# Changes to a minibinder against a VapC family toxin

The target is a type II toxin-antitoxin system VapC family toxin from *Pelagibacterium lacus*.

Target sequence: MPGACAARRISSRKSAPFGTNGTTDLPFEKIYLDSNVFISVAAGEVSGIGAAVVQFATTAAPSPKFATSELALSEVLVHPFRFNDTVLASQYRSLIVGHSWIEALAVEREILIEAAALRARNGYLKLPDAIHISTALACGCSHMLTDDRRLRDAYASWSGDARLAIIRPTLETLDAILAWVRA

Starting binder: NDSDEIEIFYILSVVRKKAKEKGLTKEFKEGLPEFQKNAAKSPDPMAELKKMTNPFLPNPEGLDEILKVLKQ

The two are predicted to dock like this:
């Protein structure tokens, strides 16, 4: 059922406080992946975030441990459409919306409203980034895995009921995520 | 099946990078539609992948080394 994750926008689960090194203090509950992660799979490096994500995606789990936005489709498909790379376009669609390892949320009205609230509190935040963060909050993600240096260490929903920590891809953080996926 | 598709995507991405390093991007891209067609009909899409990728890989660094990354 697409959209099941959206029903958790009003989570009362406690989150770690802002202003600490929250990425090391928070247990993984669900990890949000932005479009750059999927592009990294296509980059074909034998190590790093793309290789790790393939390990995440191919490890069996009873329910998806990862989430993303359907916005990611519009971000990754530009290059294959521009170059008529129909195989790569199909591969991106399959990776993001074709399999059960990740839940891809539609950009619904409540996502857009929260994105606006995020931008009101974070004036430099670009709309696509705000939609990704809003989606992660709505889906109950504990973390967003990204090397986007424009993002702060943590974000919270307007209500304060949901919090999101930003985790950077390093050898140590990727290994920790993989261990969590395999647990 | 699902796992095969994701693994195949990654393997093709690694091989595309290696083909680019050898100046063989055009040859790699020309092979993809035939691979996709053959793999869709095959009970063993990994065997079709091996056929597709072998021209771009030296033996010592072949498909088996790429697969090791996935099993770490």
């Amino acid at each position: 059922m697409p959209g099941a994750c959206a029903a958790r926008r009003i989570s009362s689960r406690k989150s770690a406080p802002f202003g600490t090194n929250g990425t090391t203090d928070l247990p993984f509950e669900k990890i949000y992946l932005d479009s750059n992660v999927f592009i990294s799979v296509a980059a074909g490096e034998v190590s790093g975030i793309g290789a790790a994500v393939v390990q995440f995606a191919t490890t069996a789990a009873p329910s998806p441990k990862f989430a993303t936005s359907e916005l990611a489709l519009s971000e990754v498909l530009v290059h294959p459409f521009r170059f008529n790379d129909t195989v790569l376009a199909s591969q991106y669609r399959s990776l993001i919306v074709g399999h059960s390892w990740i839940e891809a949320l539609a950009v619904e009205r409540e996502i857009l409203i929260e994105a606006a609230a995020l931008r009101a509190r974070n004036g430099y935040l670009k709309l696509p980034d705000a939609i990704h963060i809003s989606t992660a909050l709505a889906c109950g993600c504990s973390h967003m895995l990204t090397d986007d240096r424009r993002l702060r260490d943590a974000y919270a929903s307007w209500s304060g009921d949901a919090r999101l920590a930003i985790i950077r891809p390093t050898l140590e953080t990727l290994d920790a995520i993989l261990a969590w996926v395999r647990a | 099946n699902d796992s095969d598709e994701i693994e195949i995507f990654y393997i093709l991405s690694v091989v595309r990078k290696k083909a680019k390093e050898k100046g063989l991007t055009k040859e790699f891209k020309e092979g993809l539609p035939e691979f996709q067609k053959n793999a869709a009909k095959s009970p063993d899409p990994m065997a079709e992948l091996k056929k597709m990728t072998n021209p771009f890989l030296p033996n010592p660094e072949g498909l088996d080394e790429i697969l090791k990354v996935l099993k770490q």

All structures and binding effects described here are computed predictions, not laboratory measurements.

## Ser3→Asn/Pro45→Lys/Pro55→Asp/Val69→Phe

In the starting binder, the initial parent, Ser3 in helix 1 rests on target Thr58, and Val69 in helix 4 hydrogen-bonds to the backbone-level partner target Gln55. Both prolines lie in helix 3, without lasting target contacts. The variant is predicted to bind worse. Asn3 adds a hydrogen bond to the Thr58 backbone, but Phe69 holds no contact and binder Leu70 leaves target Val54, suggesting a displaced helix 4.

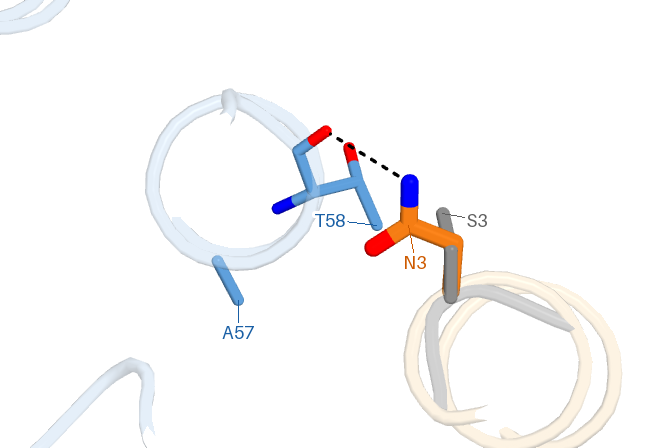
Ser3→Asn beside target Ala57 and Thr58, with the old side chain gray, the new one orange and target residues blue. Only one of the repeated predictions is pictured each time, with dashes for its possible hydrogen bonds; a bond that most other predictions lack is treated as absent in the text.

## Tyr10→Ile/Val14→Thr/Val69→Trp/Gln72→Asn

Binder Tyr10 lies against target Ala51 and Val54 and hydrogen-bonds to the Glu45 backbone. Val14 touches target Gly44, while Val69 and the terminal Gln72 make backbone hydrogen bonds with target Gln55 and Arg182, respectively. The modelled interface deteriorates sharply. Ile10 retains only Val54, and Thr14 and Asn72 merely graze the target. Trp69 reaches target Val46, Ala51 and Val54, but apparently cannot offset these losses.

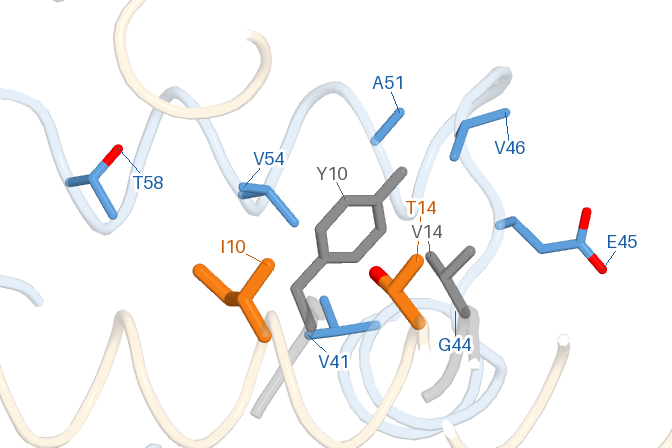
Tyr10→Ile/Val14→Thr near target Gly44, Glu45, Ala51 and Val54.

## Glu5→Gln/Gln72→Tyr

Binder Glu5 hydrogen-bonds to target Ser94 and His99, and Gln72 to target Arg182. This variant is a poorer predicted binder. Gln5 keeps His99 but loses Ser94, and Tyr72 only brushes Arg182. Either lost bond could contribute.

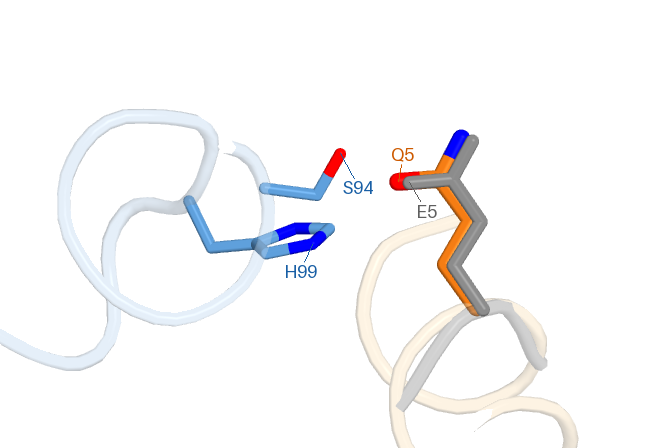
Glu5→Gln with target Ser94 and His99.

## Tyr10→Val/Gln72→Trp

This trial replaces the binder's ring over target Ala51 and Val54, along with the residue bonded to target Arg182. The design is predicted to bind worse. Trp72 finds a broad patch including target Ala51, Leu171, Leu174 and Leu178, and hydrogen-bonds to Asp175. However, Val10 reaches only Val54, while binder Ile6 and Phe9 lose target Thr58 and Tyr92, respectively. Poorer seating of helix 1 may outweigh the terminal gains.

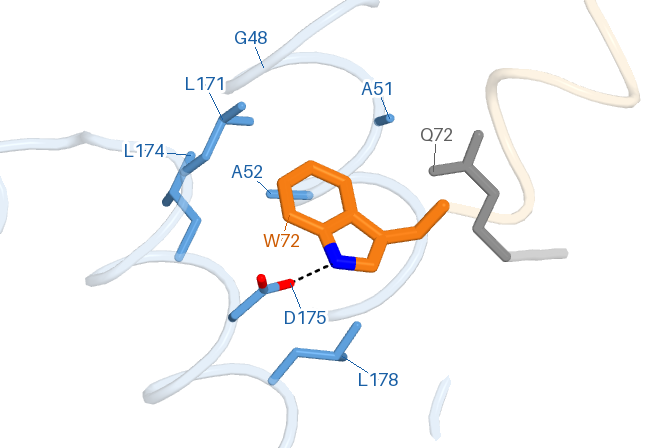
Gln72→Trp among target Ala51, Leu171, Leu174, Asp175 and Leu178.

## Ile6→Leu/Leu70→Trp

Binder Ile6 nestles among target Ala57, Thr58, Leu95 and His99, and Leu70 touches target Val54. The result is a much poorer predicted binder. Leu6 keeps Leu95 but otherwise shifts to target Val54 and Trp101, and binder Glu5 loses His99. Trp70 stays on Val54. Isoleucine's branching may fit this site better, although the bulky tryptophan could also be responsible.

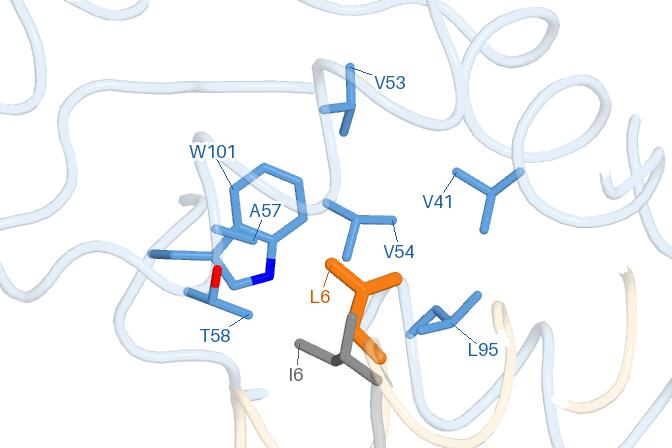
Ile6→Leu near target Val54, Ala57, Thr58, Leu95 and Trp101.

## Leu32→Gly/Gln72→Asp

Binder Leu32, in helix 2, leans on target Val87, and Gln72 bonds to target Arg182. The variant is predicted to bind far worse, and cannot be placed reliably on the target. Glycine removes a hydrophobic side chain and tends to destabilize helices, a plausible cause that cannot be separated from the added terminal charge.

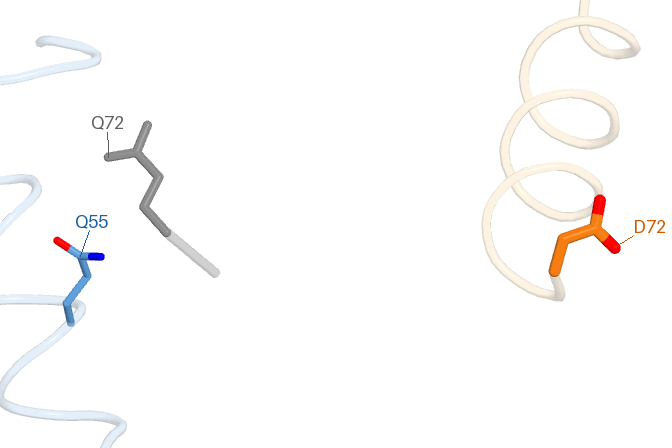
Gln72→Asp near target Gln55, with the variant laid onto the parent's pose.

## Phe9→Thr/Leu12→Phe/Lys17→Arg/Gln72→Glu

Binder Phe9 occupies a largely hydrophobic pocket formed by target Val41, Ala42, Leu88, Gln91, Tyr92 and Leu95. Leu12 skims target Gln91, Lys17 touches target Glu45, and Gln72 bonds to target Arg182. The modelled interface deteriorates severely, leaving no dependable binding geometry. Small, polar threonine would leave much of the pocket empty, making it the leading suspect.

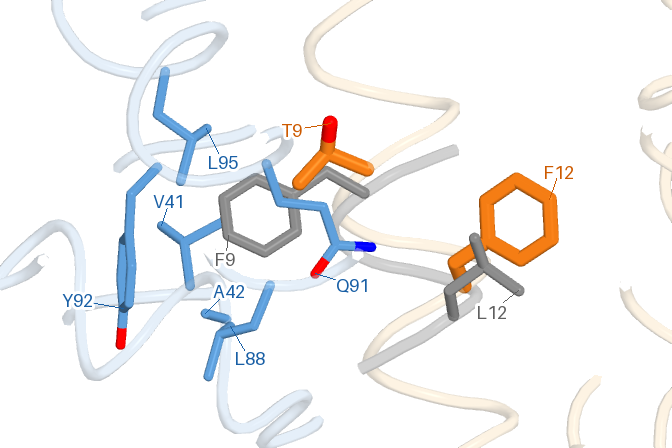
Phe9→Thr/Leu12→Phe near target Val41, Leu88, Gln91, Tyr92 and Leu95.

## Asp2→Gly/Ile6→Pro/Glu7→Gln/Ser13→Thr

All these positions lie in binder helix 1. Asp2 hydrogen-bonds to target His99, Ile6 sits between target Thr58 and Leu95, Glu7 grazes Thr58, and Ser13 meets target Ala42. The design is predicted to bind much worse, and its placement is uncertain. Proline lacks a backbone hydrogen-bond donor and probably distorts this helix, with glycine loosening its start.

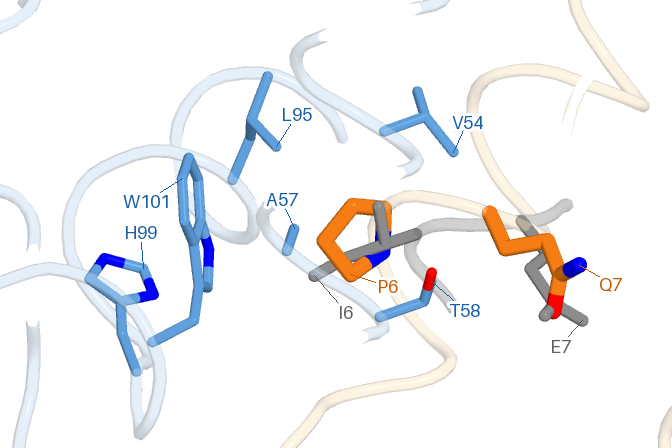
Ile6→Pro/Glu7→Gln near target Ala57, Thr58, Leu95 and His99.

## Asp2→Glu/Tyr10→Phe

Binder Asp2 bonds to target His99, while Tyr10 covers target Ala51 and Val54 and bonds to the Glu45 backbone. The modelled interface improves, and this variant becomes the parent.

The longer Glu2 hydrogen-bonds to target Ser100 and to the backbones of Ser100 and Trp101. Phe10 gives up the hydroxyl's bond but adds target Val41, Gly44 and Gly50 to its packing. Binder Ile6 gains target Val54, Val14 gains target Val46, and Lys17 forms a salt bridge with Glu45. Longer polar reach and a more deeply seated ring may both help, though neither change is tested alone.

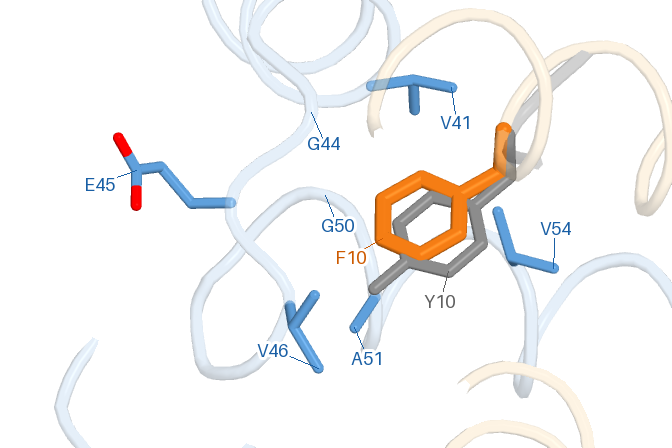
Tyr10→Phe among target Val41, Gly44, Gly50, Ala51 and Val54.

## Glu5→Leu/Phe10→Asn/Leu70→Pro/Gln72→Arg

In the new parent, Glu5 bonds to target His99, Phe10 and Leu70 share target Ala51 and Val54, and Gln72 bonds to target Arg182. The variant is a far poorer predicted binder. Leu5 cannot form the side-chain hydrogen bond, Asn10 keeps only Val54, and Pro70 and Arg72 make marginal contact. The salt bridge from binder Lys17 also disappears. Exposing the nonpolar surface around Val54 probably accounts for part of the decline.

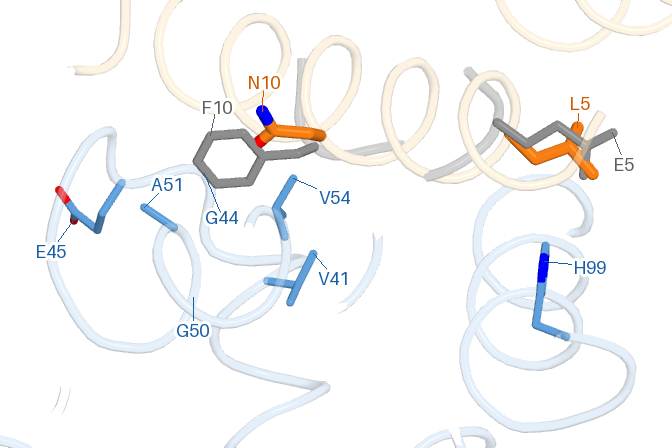
Phe10→Asn/Glu5→Leu near target Val41, Ala51, Val54 and His99.

## Glu2→Asp/Glu5→Lys/Phe9→Arg/Leu12→Ile

Binder Glu2 and Glu5 engage the target loop containing His99, Phe9 fills the pocket beside target Leu95, and Leu12 skims target Gln91. The design is predicted to bind far worse, with no trustworthy pose. Burying arginine's charge in a hydrophobic pocket is likely to be costly, and the changed acids may weaken the hold on the loop.

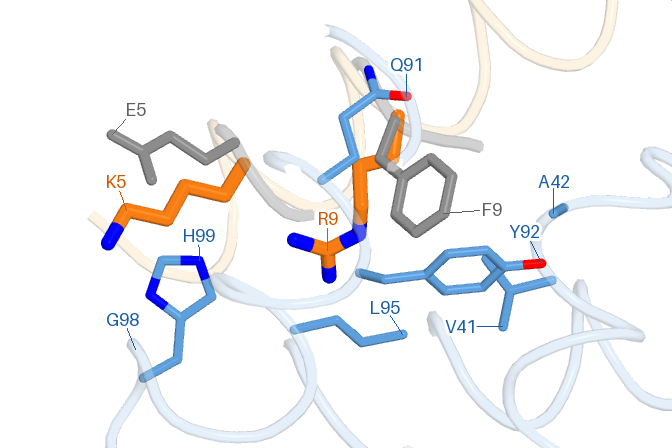
Phe9→Arg/Glu5→Lys near target Val41, Tyr92, Leu95 and His99, with the variant laid onto the parent's pose.

## Ile6→His/Leu32→Val

Binder Ile6 contacts target Val54, Ala57, Thr58, Leu95 and His99, and Leu32 contacts target Val87. The modelled interface deteriorates. Val32 preserves its contact, but His6 loses Val54 and Thr58, and binder Glu2 loses its bond to target Trp101, despite new hydrogen bonds elsewhere. A flat, polar ring seems less suited to this site than isoleucine.

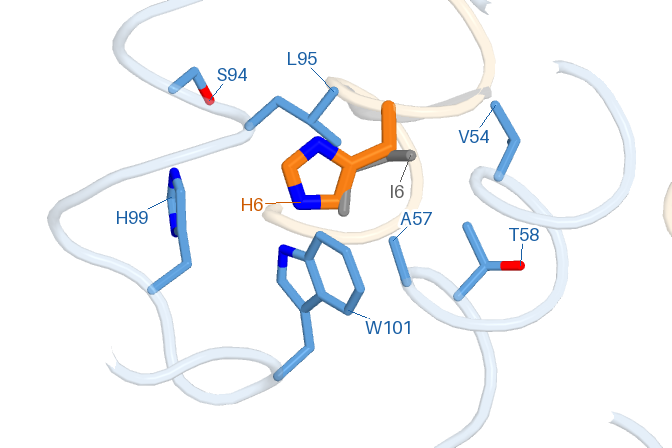
Ile6→His near target Val54, Ala57, Thr58, Leu95 and His99.

## Ser3→Lys/Pro33→Ala/Pro43→Asp/Met46→Phe

Binder Ser3 touches target Thr58. Pro33 in helix 2, Pro43 in a loop and Met46 in helix 3 have no persistent target contacts. This variant is a better predicted binder and becomes the parent. Lys3 still rests on Thr58 and the other positions remain off the interface, so the contacts do not explain the gain. A steadier binder fold is one possibility.

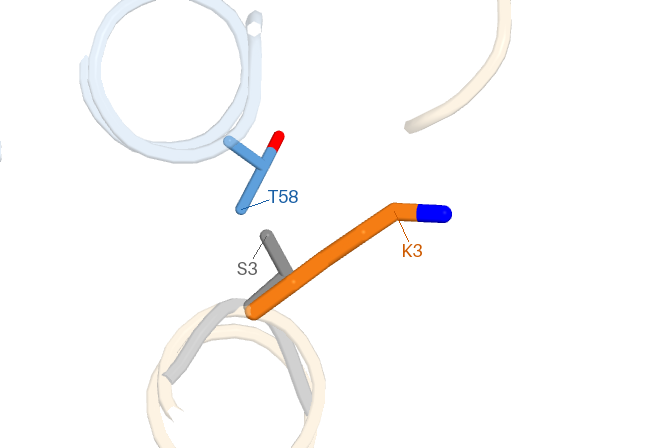
Ser3→Lys beside target Thr58.

## Glu2→Arg/Ile6→Phe/Phe9→Lys/Lys17→Arg

Binder Glu2 bonds to target Ser100 and Trp101, Ile6 and Phe9 flank target Leu95, and Lys17 pairs with target Glu45. The variant is predicted to bind much worse, and no reliable complex emerges. Lys9 would bring charge into the hydrophobic pocket, Arg2 cannot accept hydrogen bonds as glutamate does, and Phe6 may crowd its site.

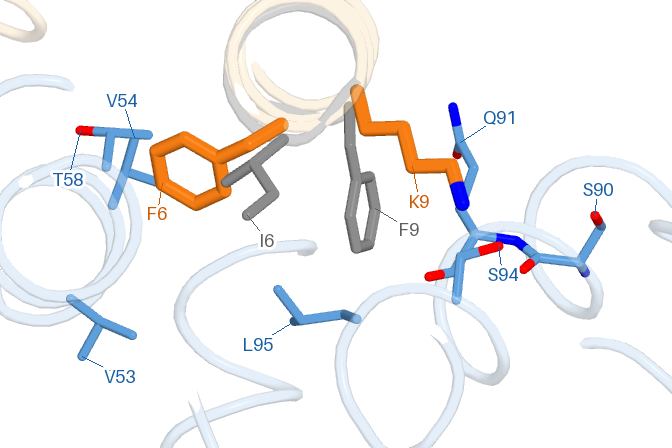
Ile6→Phe/Phe9→Lys near target Val54, Thr58, Gln91 and Leu95, with the variant laid onto the parent's pose.

## Leu12→Ile/Val69→Ser

Binder Leu12 only grazes target Gln91, while Val69 now rests on target Val46. The design is predicted to bind about as well as the parent, which is retained. Ile12 remains peripheral, and Ser69 just brushes target Gln55. Binder Phe10 trades target Val41 and Gly50 for Glu45, and Leu70 gains a backbone hydrogen bond with Gln55. Neither replaced side chain appears essential.

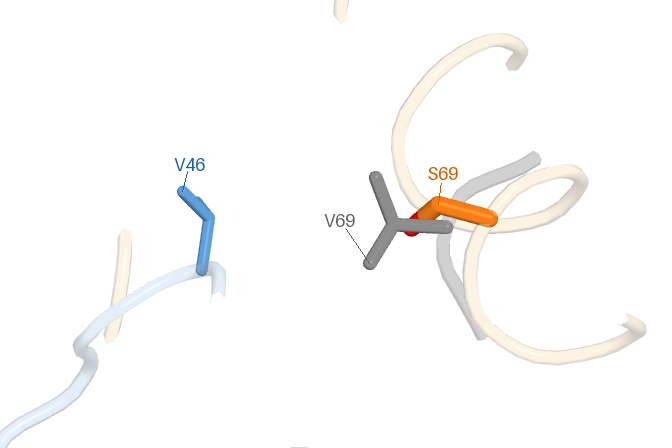
Val69→Ser beside target Val46.

## Lys50→Arg/Val69→Phe

Binder Lys50, in helix 3, makes no lasting target contact, and Val69 touches target Val46. The modelled interface deteriorates greatly. Neither new residue engages the target. Binder Ile6 loses target Val54, and Phe10 loses target Val41 and Gly50. Since Phe10 has similar losses with Ser69, the contacts explain this only partly. Bulk at position 69 may disturb the binder's own packing.

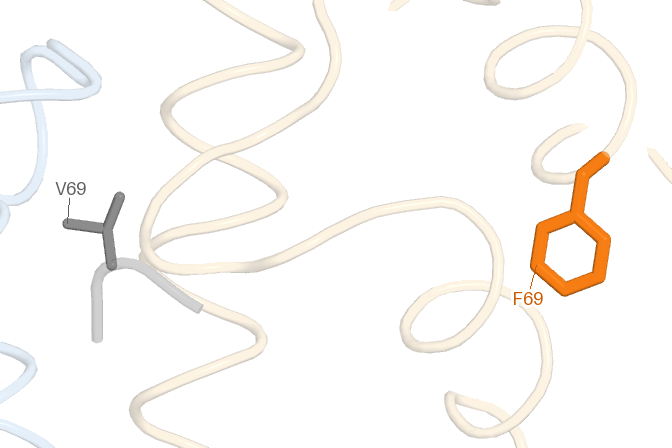
Val69→Phe, with the parent binder laid onto the new pose and no target residue close enough to draw.

## Final design and target preferences

The best design carries Asp2→Glu/Tyr10→Phe and Ser3→Lys/Pro33→Ala/Pro43→Asp/Met46→Phe. It is predicted to bind better than the starting binder, with a confidently modelled interface.

Final binder: NEKDEIEIFFILSVVRKKAKEKGLTKEFKEGLAEFQKNAAKSDDPFAELKKMTNPFLPNPEGLDEILKVLKQ

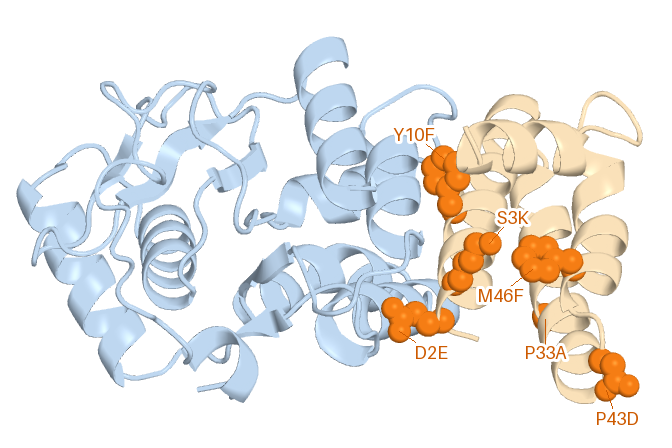
The final complex, with the target pale blue, the binder pale orange and side chains that differ from the start as orange spheres.

The predictions favor an intact helix 1 with a hydrophobic face: Ile6 between target Val54, Thr58 and Leu95, Phe9 in the pocket lined by target Val41, Leu88 and Tyr92, and Phe10 over target Gly44, Gly50 and Ala51. Polar residues flank this core, with Glu2 and Glu5 bonding to the target's His99–Trp101 loop and Lys17 pairing with target Glu45. Binder Leu32 and Leu70 add hydrophobic support, and Gln72 makes a backbone hydrogen bond with target Arg182.

The predictions disfavor polar or charged residues at binder position 9, small side chains at 10, replacement of Ile6, large aromatics at 69, and helix-breaking residues at contact positions. Because every trial combines changes, these preferences remain inferences from recurring patterns.